# Editing a minibinder against a bacterial adenylate cyclase

The target is an adenylate cyclase from a Deltaproteobacteria bacterium.

Target sequence: MNTEIERKFLVDTALLPKLSGGTEIRQAYLSLDPTVRLRIKGDRAYITVKSKGLVERKEIQVEIPIAECEAMMELCPESTIIIEKERFEVKHKGNLWVVDFFHGAHEGLVIAEIELDKINQDVEIPPWAHREVTGDPSYLNSNLALSGAKQGE

Starting binder: RSARSAARSERRRALIKRVIELLEDILEQLEEEINGGKFYYYDDDDDDDSTVTFEVDGDDDEELEEIIEALEYLAEKLRRKL

Folding the sequences together gives this model.
């Protein structure tokens, strides 16, 4: 079991460096609360269970065959959608960030995340990470999976 | 038509059984972690230190119990669909 501590930011894509080598992610939820997630990342697939929380969460992840994961997505609640995004890794000042470009229902949404070792870890924020949304439930992946538009202002 | 419907029902039941099996495997690993400090591997990257060992403290125990109860609830819900 791992503790997940992360900060999330909306991204100003005009300020991003050139990115390459993104990984396609499709994910869906067997359960939103508790969180039980199916994820296909590239050519590998996983089932993940997470504790409650917005910033610090425990998780357990198990790799499963990709064909089974695809079939299991049929069991997800009808009130949810499959989240589609492409994930890039970006280094800034010695820290590894992930930048996710969402597609499908959330087309146009771009979120950056950094995983931390400690809740109060000092991190230099890149200029392209323009607005912090850490702890905003609107940007939890489980809430993004609920049917309906997210980026309504 | 009837054969296709029966095949879809059997396939759906097989998927549900497989998910229940995975949930039970996860529960077994969580019980081992609580009792022995052993950690379930997740295989995200073979280049990582392949063994991740975390010690569980009191706050972790409460979250583990929440995860266990949630997984038991989901497995029970799925069994009712069989």
């Amino acid at each position: 079991m791992n503790t997940e501590i992360e900060r999330k930011f909306l991204v100003d894509t005009a300020l991003l460096p050139k990115l390459s080598g993104g990984t396609e992610i499709r994910q869906a939820y067997l359960s939103l609360d508790p969180t039980v997630r199916l994820r296909i990342k590239g050519d590998r697939a996983y089932i993940t269970v997470k504790s409650k929380g917005l910033v610090e969460r425990k998780e357990i992840q198990v790799e499963i065959p990709i064909a089974e994961c695809e079939a299991m997505m049929e069991l997800c609640p009808e009130s949810t959608i499959i989240i589609e995004k492409e994930r890039f890794e970006v280094k800034h000042k010695g820290n590894l960030w992930v930048v996710d470009f969402f597609h499908g229902a959330h087309e146009g949404l771009v979120i950056a995340e950094i995983e931390l070792d400690k809740i109060n870890q000092d991190v230099e924020i890149p200029p392209w990470a323009h607005r912090e949304v850490t702890g905003d439930p609107s940007y939890l992946n489980s809430n993004l999976a609920l049917s309906g538009a997210k980026q309504g202002e | 038509r009837s054969a296709r419907s029966a095949a879809r029902s059997e396939r759906r039941r097989a998927l549900i059984k497989r998910v229940i099996e995975l949930l039970e495997d996860i529960l077994e690993q969580l019980e081992e972690e609580i009792n022995g400090g052993k950690f379930y591997y997740y295989d995200d990257d073979d280049d990582d230190d392949s063994t991740v060992t975390f010690e569980v403290d009191g706050d972790d125990d409460e979250e583990l119990e929440e995860i266990i109860e949630a997984l038991e609830y989901l497995a029970e819900k799925l069994r009712r669909k069989l």

Every structure and every effect on binding described here is computed rather than measured.

## Design 1: R18N+I26L

Computationally, the binder carrying R18N+I26L binds far less favorably than the starting sequence, our first template. Both edits sit in helix 1, where R18 forms a salt bridge with the target's E68 and lies against its M72, while I26 meets the target's V62. Asparagine is shorter than arginine and uncharged, and leucine branches differently from isoleucine. Either could matter, but the new complex is too uncertain to read.

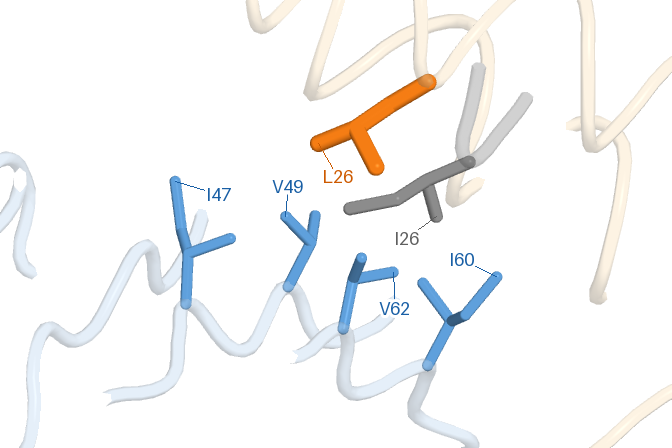
I26L near the target's I47, V49, I60 and V62, with the old side chain in gray, the new one in orange and target residues in blue. Only one of the repeated predictions is pictured each time, with dashes for its possible hydrogen bonds; the text follows the consensus of the predictions, so the two can differ.

## Design 2: R18N+L74F

Adding R18N+L74F to the template should make binding weaker. In helix 2, L74 rests on the target's S31 and V36, and phenylalanine puts a larger, rigid ring there. Again the model finds no reliable placement for the binder. The shared R18N makes the loss of arginine a suspect in both designs, though it is never tested alone.

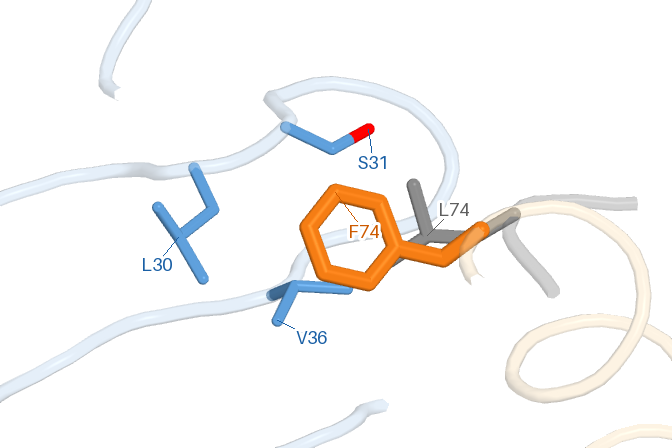
L74F with the target's L30, S31 and V36.

## Design 3: K17R+D43G

In the K17R+D43G variant, predicted recognition of the target is intact. Position 17 in helix 1 makes no lasting contact either way. The binder's loop residue D43 pairs with the target's R44 but also lies near the like-charged E63. Glycine gives up both the attraction and the repulsion, and its backbone hydrogen-bonds to the target's E59 as the binder repositions. These changes may cancel out, and the template stays.

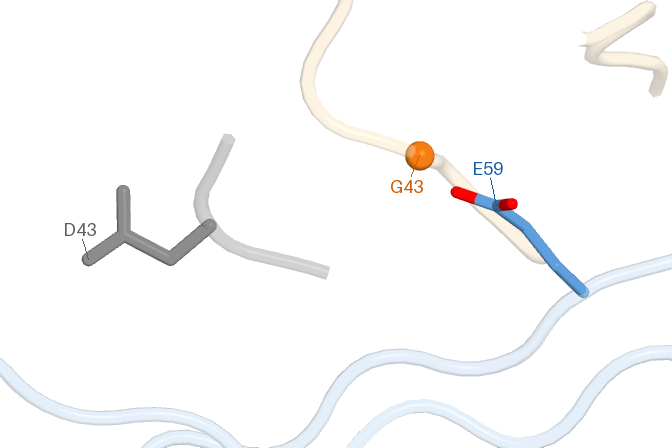
D43G and the target's E59, with the old binder overlaid on the new pose.

## Design 4: A70G+Y73R

Introducing A70G+Y73R greatly increases the binder's predicted affinity. Both sit in helix 2. A70 rests against the target's P34, which glycine only grazes, and neither residue at 73 holds a contact.

The binder settles differently, however: its I26 now reaches the target's V49, and its E63 hydrogen-bonds to the target's S51. Removing a methyl group beside P34 may allow this seating, but the two edits cannot be separated. Both go into the template.

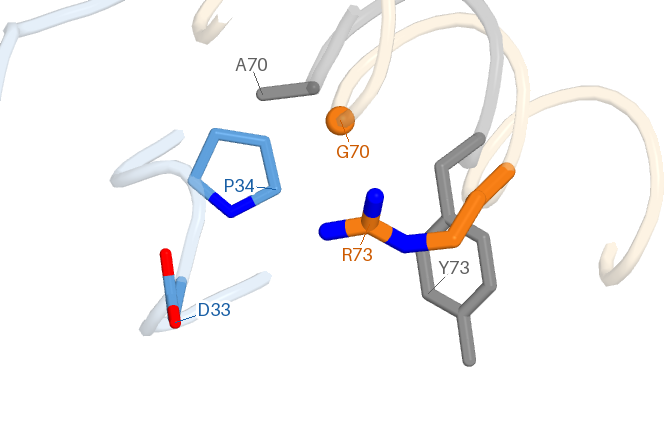
A70G+Y73R with the target's D33 and P34.

## Design 5: R11L+I26A

Computationally, the binder carrying R11L+I26A binds much less favorably than the template. In helix 1, leucine forfeits R11's salt bridge with the target's E74. I26 sits snugly on the target's V49 and V62, whereas alanine only brushes V49 and I60.

As the binder moves, its L23 finds the target's V36, but its E63 comes away from the target's K58. The missing charge pair and the underfilled hydrophobic patch are both plausible causes.

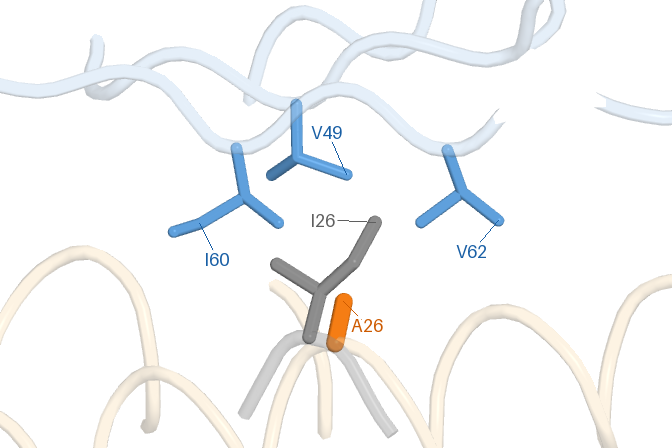
I26A with the target's V49, I60 and V62.

## Design 6: F54R

Adding F54R should leave binding about the same. In the binder's loop, F54 has no settled partner, while arginine hydrogen-bonds to the backbone of the target's M1. The binder also shifts, and its D45 gains a hydrogen bond to the target's Y46. Such bonds may do little more than replace bonds to water, and the edit is not kept.

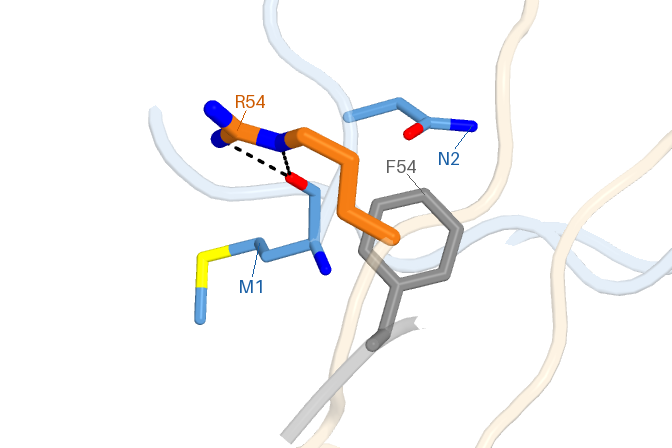
F54R with the target's M1 and N2.

## Design 7: F39E+E63A

In the F39E+E63A variant, modelled recognition is essentially unchanged. Position 39 in helix 1 stays clear of the target as either residue. In helix 2, E63 hydrogen-bonds to the target's S51 and lies against S51 and K58, while alanine keeps only the K58 contact in an adjusted pose. The bond gained in design 4 therefore looks dispensable, unless F39E offsets its loss. The template stays.

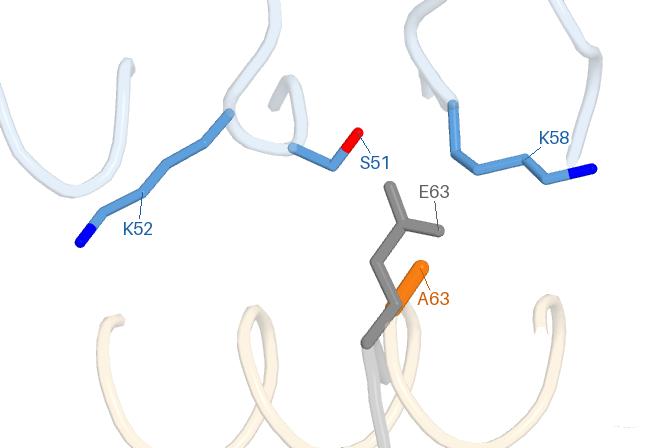
E63A with the target's S51, K52 and K58.

## Design 8: L74Y

Introducing L74Y increases predicted affinity. Tyrosine keeps leucine's contacts with the target's S31 and V36, extends to its L30 and P34, and hydrogen-bonds to the backbone of that L30. The likely advantage is a broad ring that covers more surface, tipped with a hydroxyl that finds a partner.

Phenylalanine in design 2 lacked the hydroxyl, but it came with R18N on an earlier template, so it cannot tell us what the ring alone is worth. L74Y joins the template.

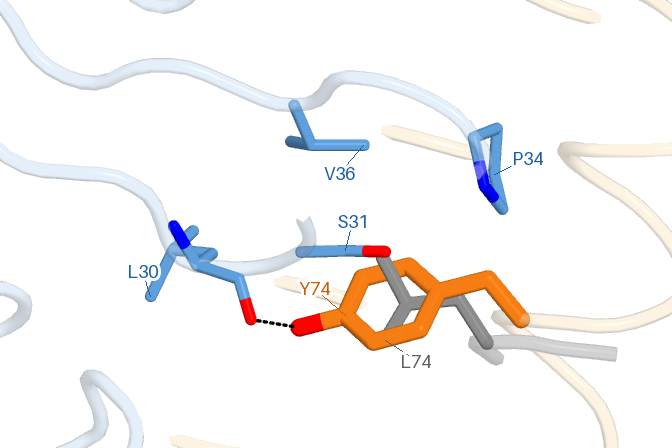
L74Y with the target's L30, S31, P34 and V36.

## Design 9: E55S

Computationally, the binder carrying E55S binds comparably to the template. Neither glutamate nor serine at this loop position engages the target consistently, so the charge seems to matter little. The edit is not kept.

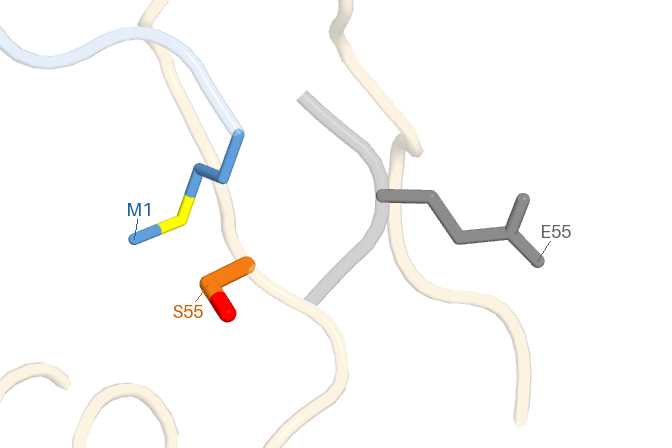
E55S and the target's M1, with the old binder overlaid on the new pose.

## Design 10: Y40M+F54K

Adding Y40M+F54K should make no appreciable difference to binding. In helix 1, Y40 skims the target's I60, and methionine loses that touch. Lysine at loop position 54 is as unengaged as phenylalanine. The binder moves and its E66 leaves the target's K52, apparently at little cost. The template stays.

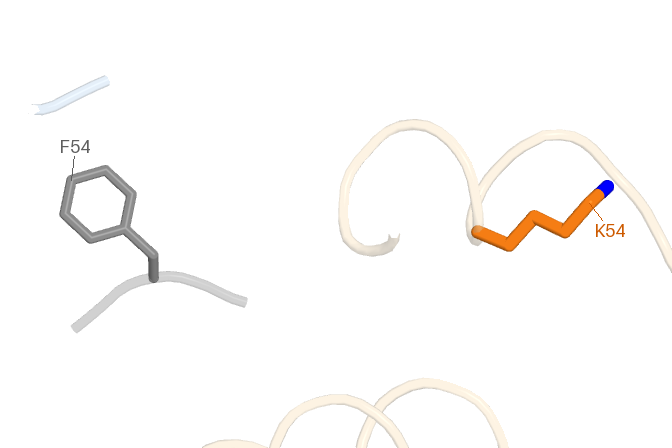
F54K, with the old binder overlaid on the new pose and no target residue close enough to draw.

## Design 11: F39D+T53N

In the F39D+T53N variant, predicted recognition is better. Neither position 39 in helix 1 nor position 53 in the loop holds a target contact, before or after. The binder repositions, and its E66 again parts from the target's K52. The contacts do not explain the gain, and neither edit can claim it alone. Both enter the template.

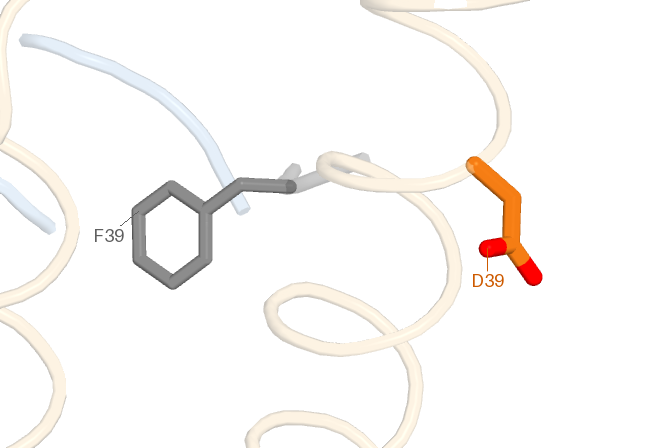
F39D, with the old binder overlaid on the new pose and no target residue near enough to show.

## Design 12: F54K

Introducing F54K by itself leaves predicted affinity about where it was. Neither side chain finds a lasting partner on the target. With phenylalanine, arginine and lysine all faring alike, this loop position appears tolerant, and F54 stays.

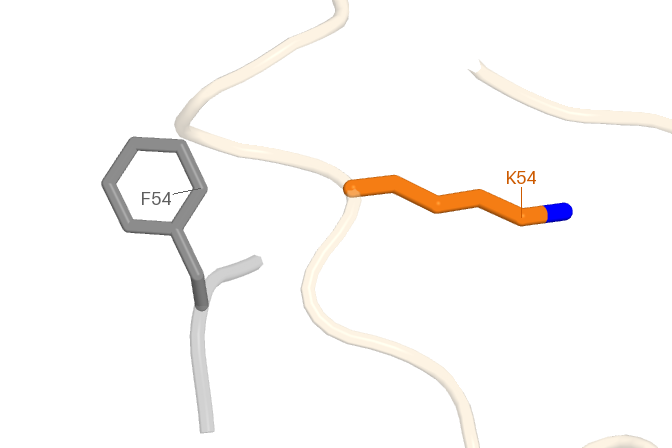
F54K, with the old binder superimposed on the new pose and no target residue within drawing range.

## Design 13: Y41A+S50V

Computationally, the binder carrying Y41A+S50V is on a par with the template. Helix 1 loses an aromatic ring and the loop gains a hydrophobic side chain. The binder's placement changes, but both positions remain outside the interface, which probably explains the indifference. Neither edit is kept.

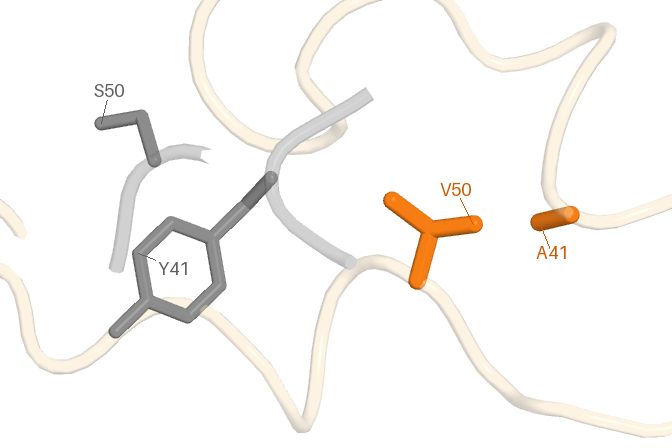
Y41A+S50V, with the old binder overlaid on the new pose and no target residue close enough to draw.

## Design 14: L64M

Adding L64M should leave binding much the same. From helix 2, leucine and methionine both lean on the target's M1. A nonpolar side chain of roughly this size seems sufficient, branched or not, and L64 stays.

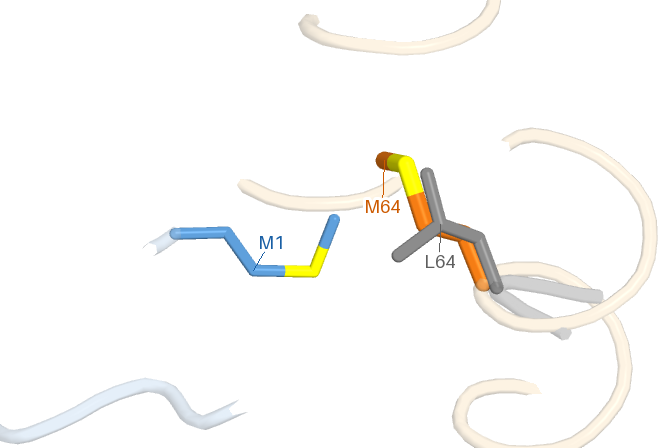
L64M with the target's M1.

## Design 15: I16M+Y74S

In the I16M+Y74S variant, predicted recognition is far poorer. Methionine preserves I16's contact from helix 1 to the target's L75. Serine, however, loses Y74's hydrogen bond and its spread over the target's L30, P34 and V36, leaving only a faint touch on S31. The binder's L71 also slips off the target's P34.

Y74S is the likelier cause, although it is not isolated. A hydroxyl on so short a side chain apparently cannot replace tyrosine's reach and bulk.

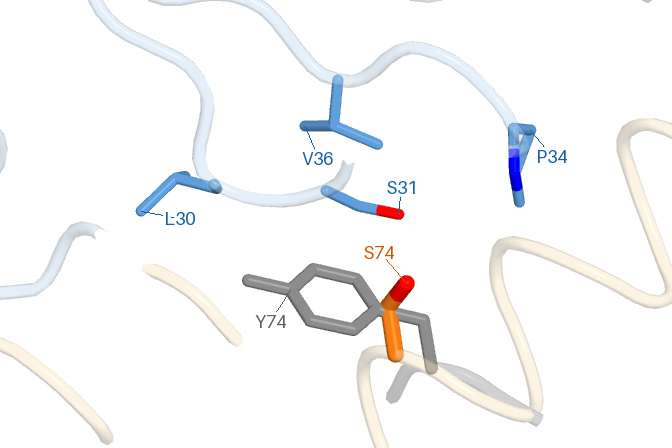
Y74S with the target's L30, S31, P34 and V36.

## Design 16: Y40M+D49G

Introducing Y40M+D49G leaves predicted affinity roughly unchanged. In this template, neither position 40 in helix 1 nor position 49 in the loop engages the target, and the replacements do not either. Elsewhere, the binder's I67 gains the target's I60 while its L71 loses the target's P34, perhaps an even trade. The template stays.

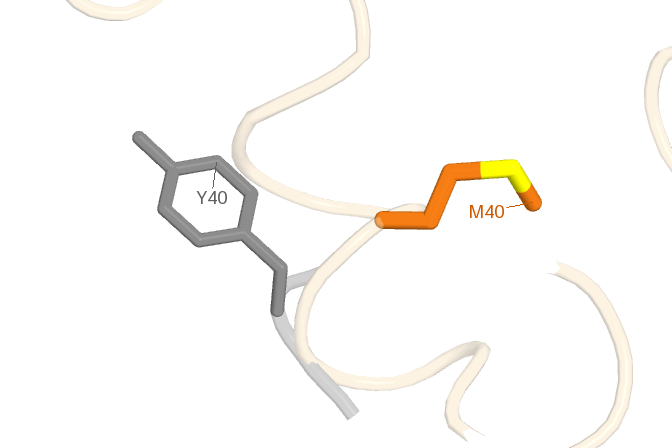
Y40M, with the old binder overlaid on the new pose and no target residue near enough to show.

## Design 17: R18F+L23H

Computationally, the binder carrying R18F+L23H binds far less favorably than the template. Both edits alter the contact face of helix 1. Phenylalanine cannot reproduce R18's salt bridge with the target's E68, even if it might suit the nearby M72. Histidine brings a polar ring to where L23 meets the target's nonpolar V36. No dependable complex emerges, so these explanations remain inferences.

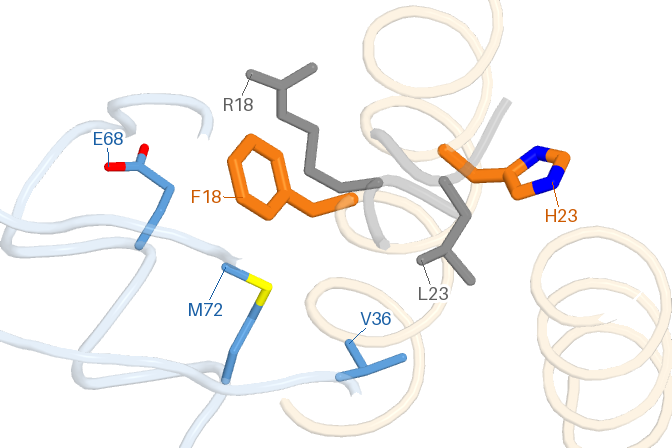
R18F+L23H with the target's V36, E68 and M72.

## Design 18: E55S

Adding E55S to the current template should again make little difference to binding. The loop residue still has no regular partner. The binder shifts and its E33 lets go of the target's M1, which suggests that this contact is minor. The edit is not kept.

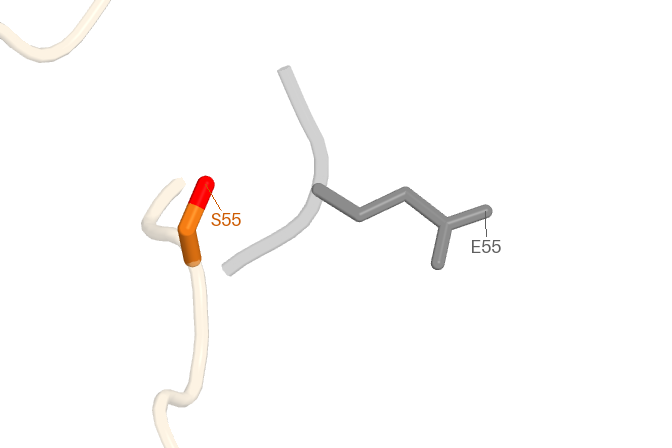
E55S, with the old binder superimposed on the new pose and no target residue within drawing range.

## Design 19: Y41A

In the Y41A variant, modelled recognition is intact. Neither tyrosine nor alanine at this helix 1 position holds on to the target. As design 13 suggested, the ring seems to add little, and the template stays.

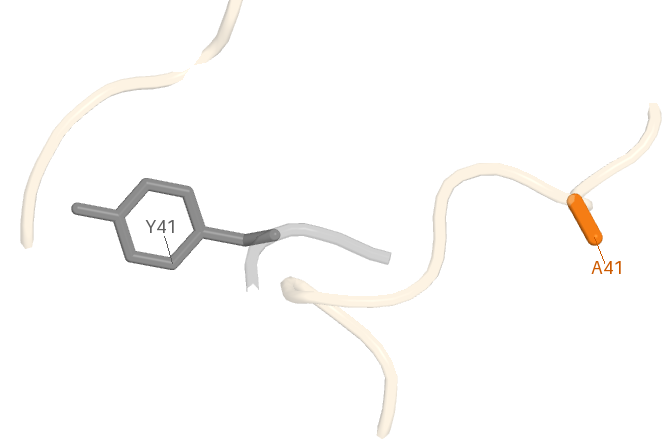
Y41A, with the old binder overlaid on the new pose and no target residue close enough to draw.

## The best design

The best design is number 11, which carries F39D+T53N+A70G+Y73R+L74Y. It is predicted to bind far better than the starting binder, with a confidently modelled interface.

Final binder: RSARSAARSERRRALIKRVIELLEDILEQLEEEINGGKDYYYDDDDDDDSTVNFEVDGDDDEELEEIIEGLERYAEKLRRKL

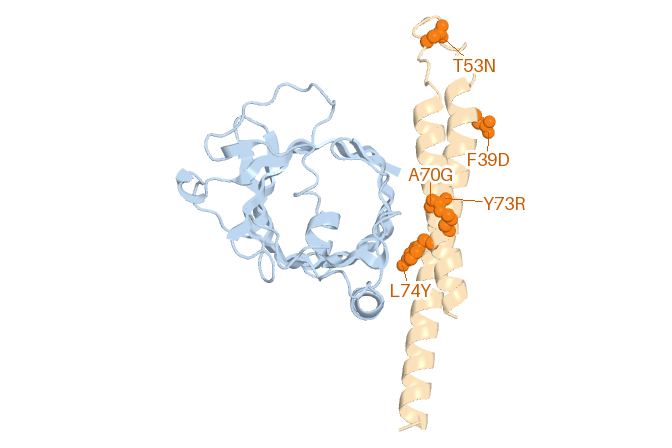
The final complex, with the target in pale blue, the binder in pale orange and side chains that differ from the start as orange spheres.

## What this target wants

The predictions favor a hydrophobic stripe along helix 1. The binder's L15, I16 and V19 cover the target's helical A71, M72 and L75, while its L22, L23, I26 and L30 cover V36, I47, V49, I60, V62 and I64. Alongside, the binder's R11 and R18 pair with the target's E74 and E68.

On helix 2, the predictions favor tyrosine at 74, filling the site around the target's L30, S31, P34 and V36 and bonding to its backbone. Nonpolar L64, I67 and L71 continue the contact face, and D60 pairs with the target's K58. G70 with R73 is favored as a pair, as is D39 with N53, though less strongly and for unclear reasons.

Avoid removing the arginines at 11 and 18, shrinking 26 or 74, or making 23 polar. Each came with a predicted loss, although always beside a second edit. Positions 41, 54, 55 and 64 tolerate the substitutions tried, but those bring no predicted gain.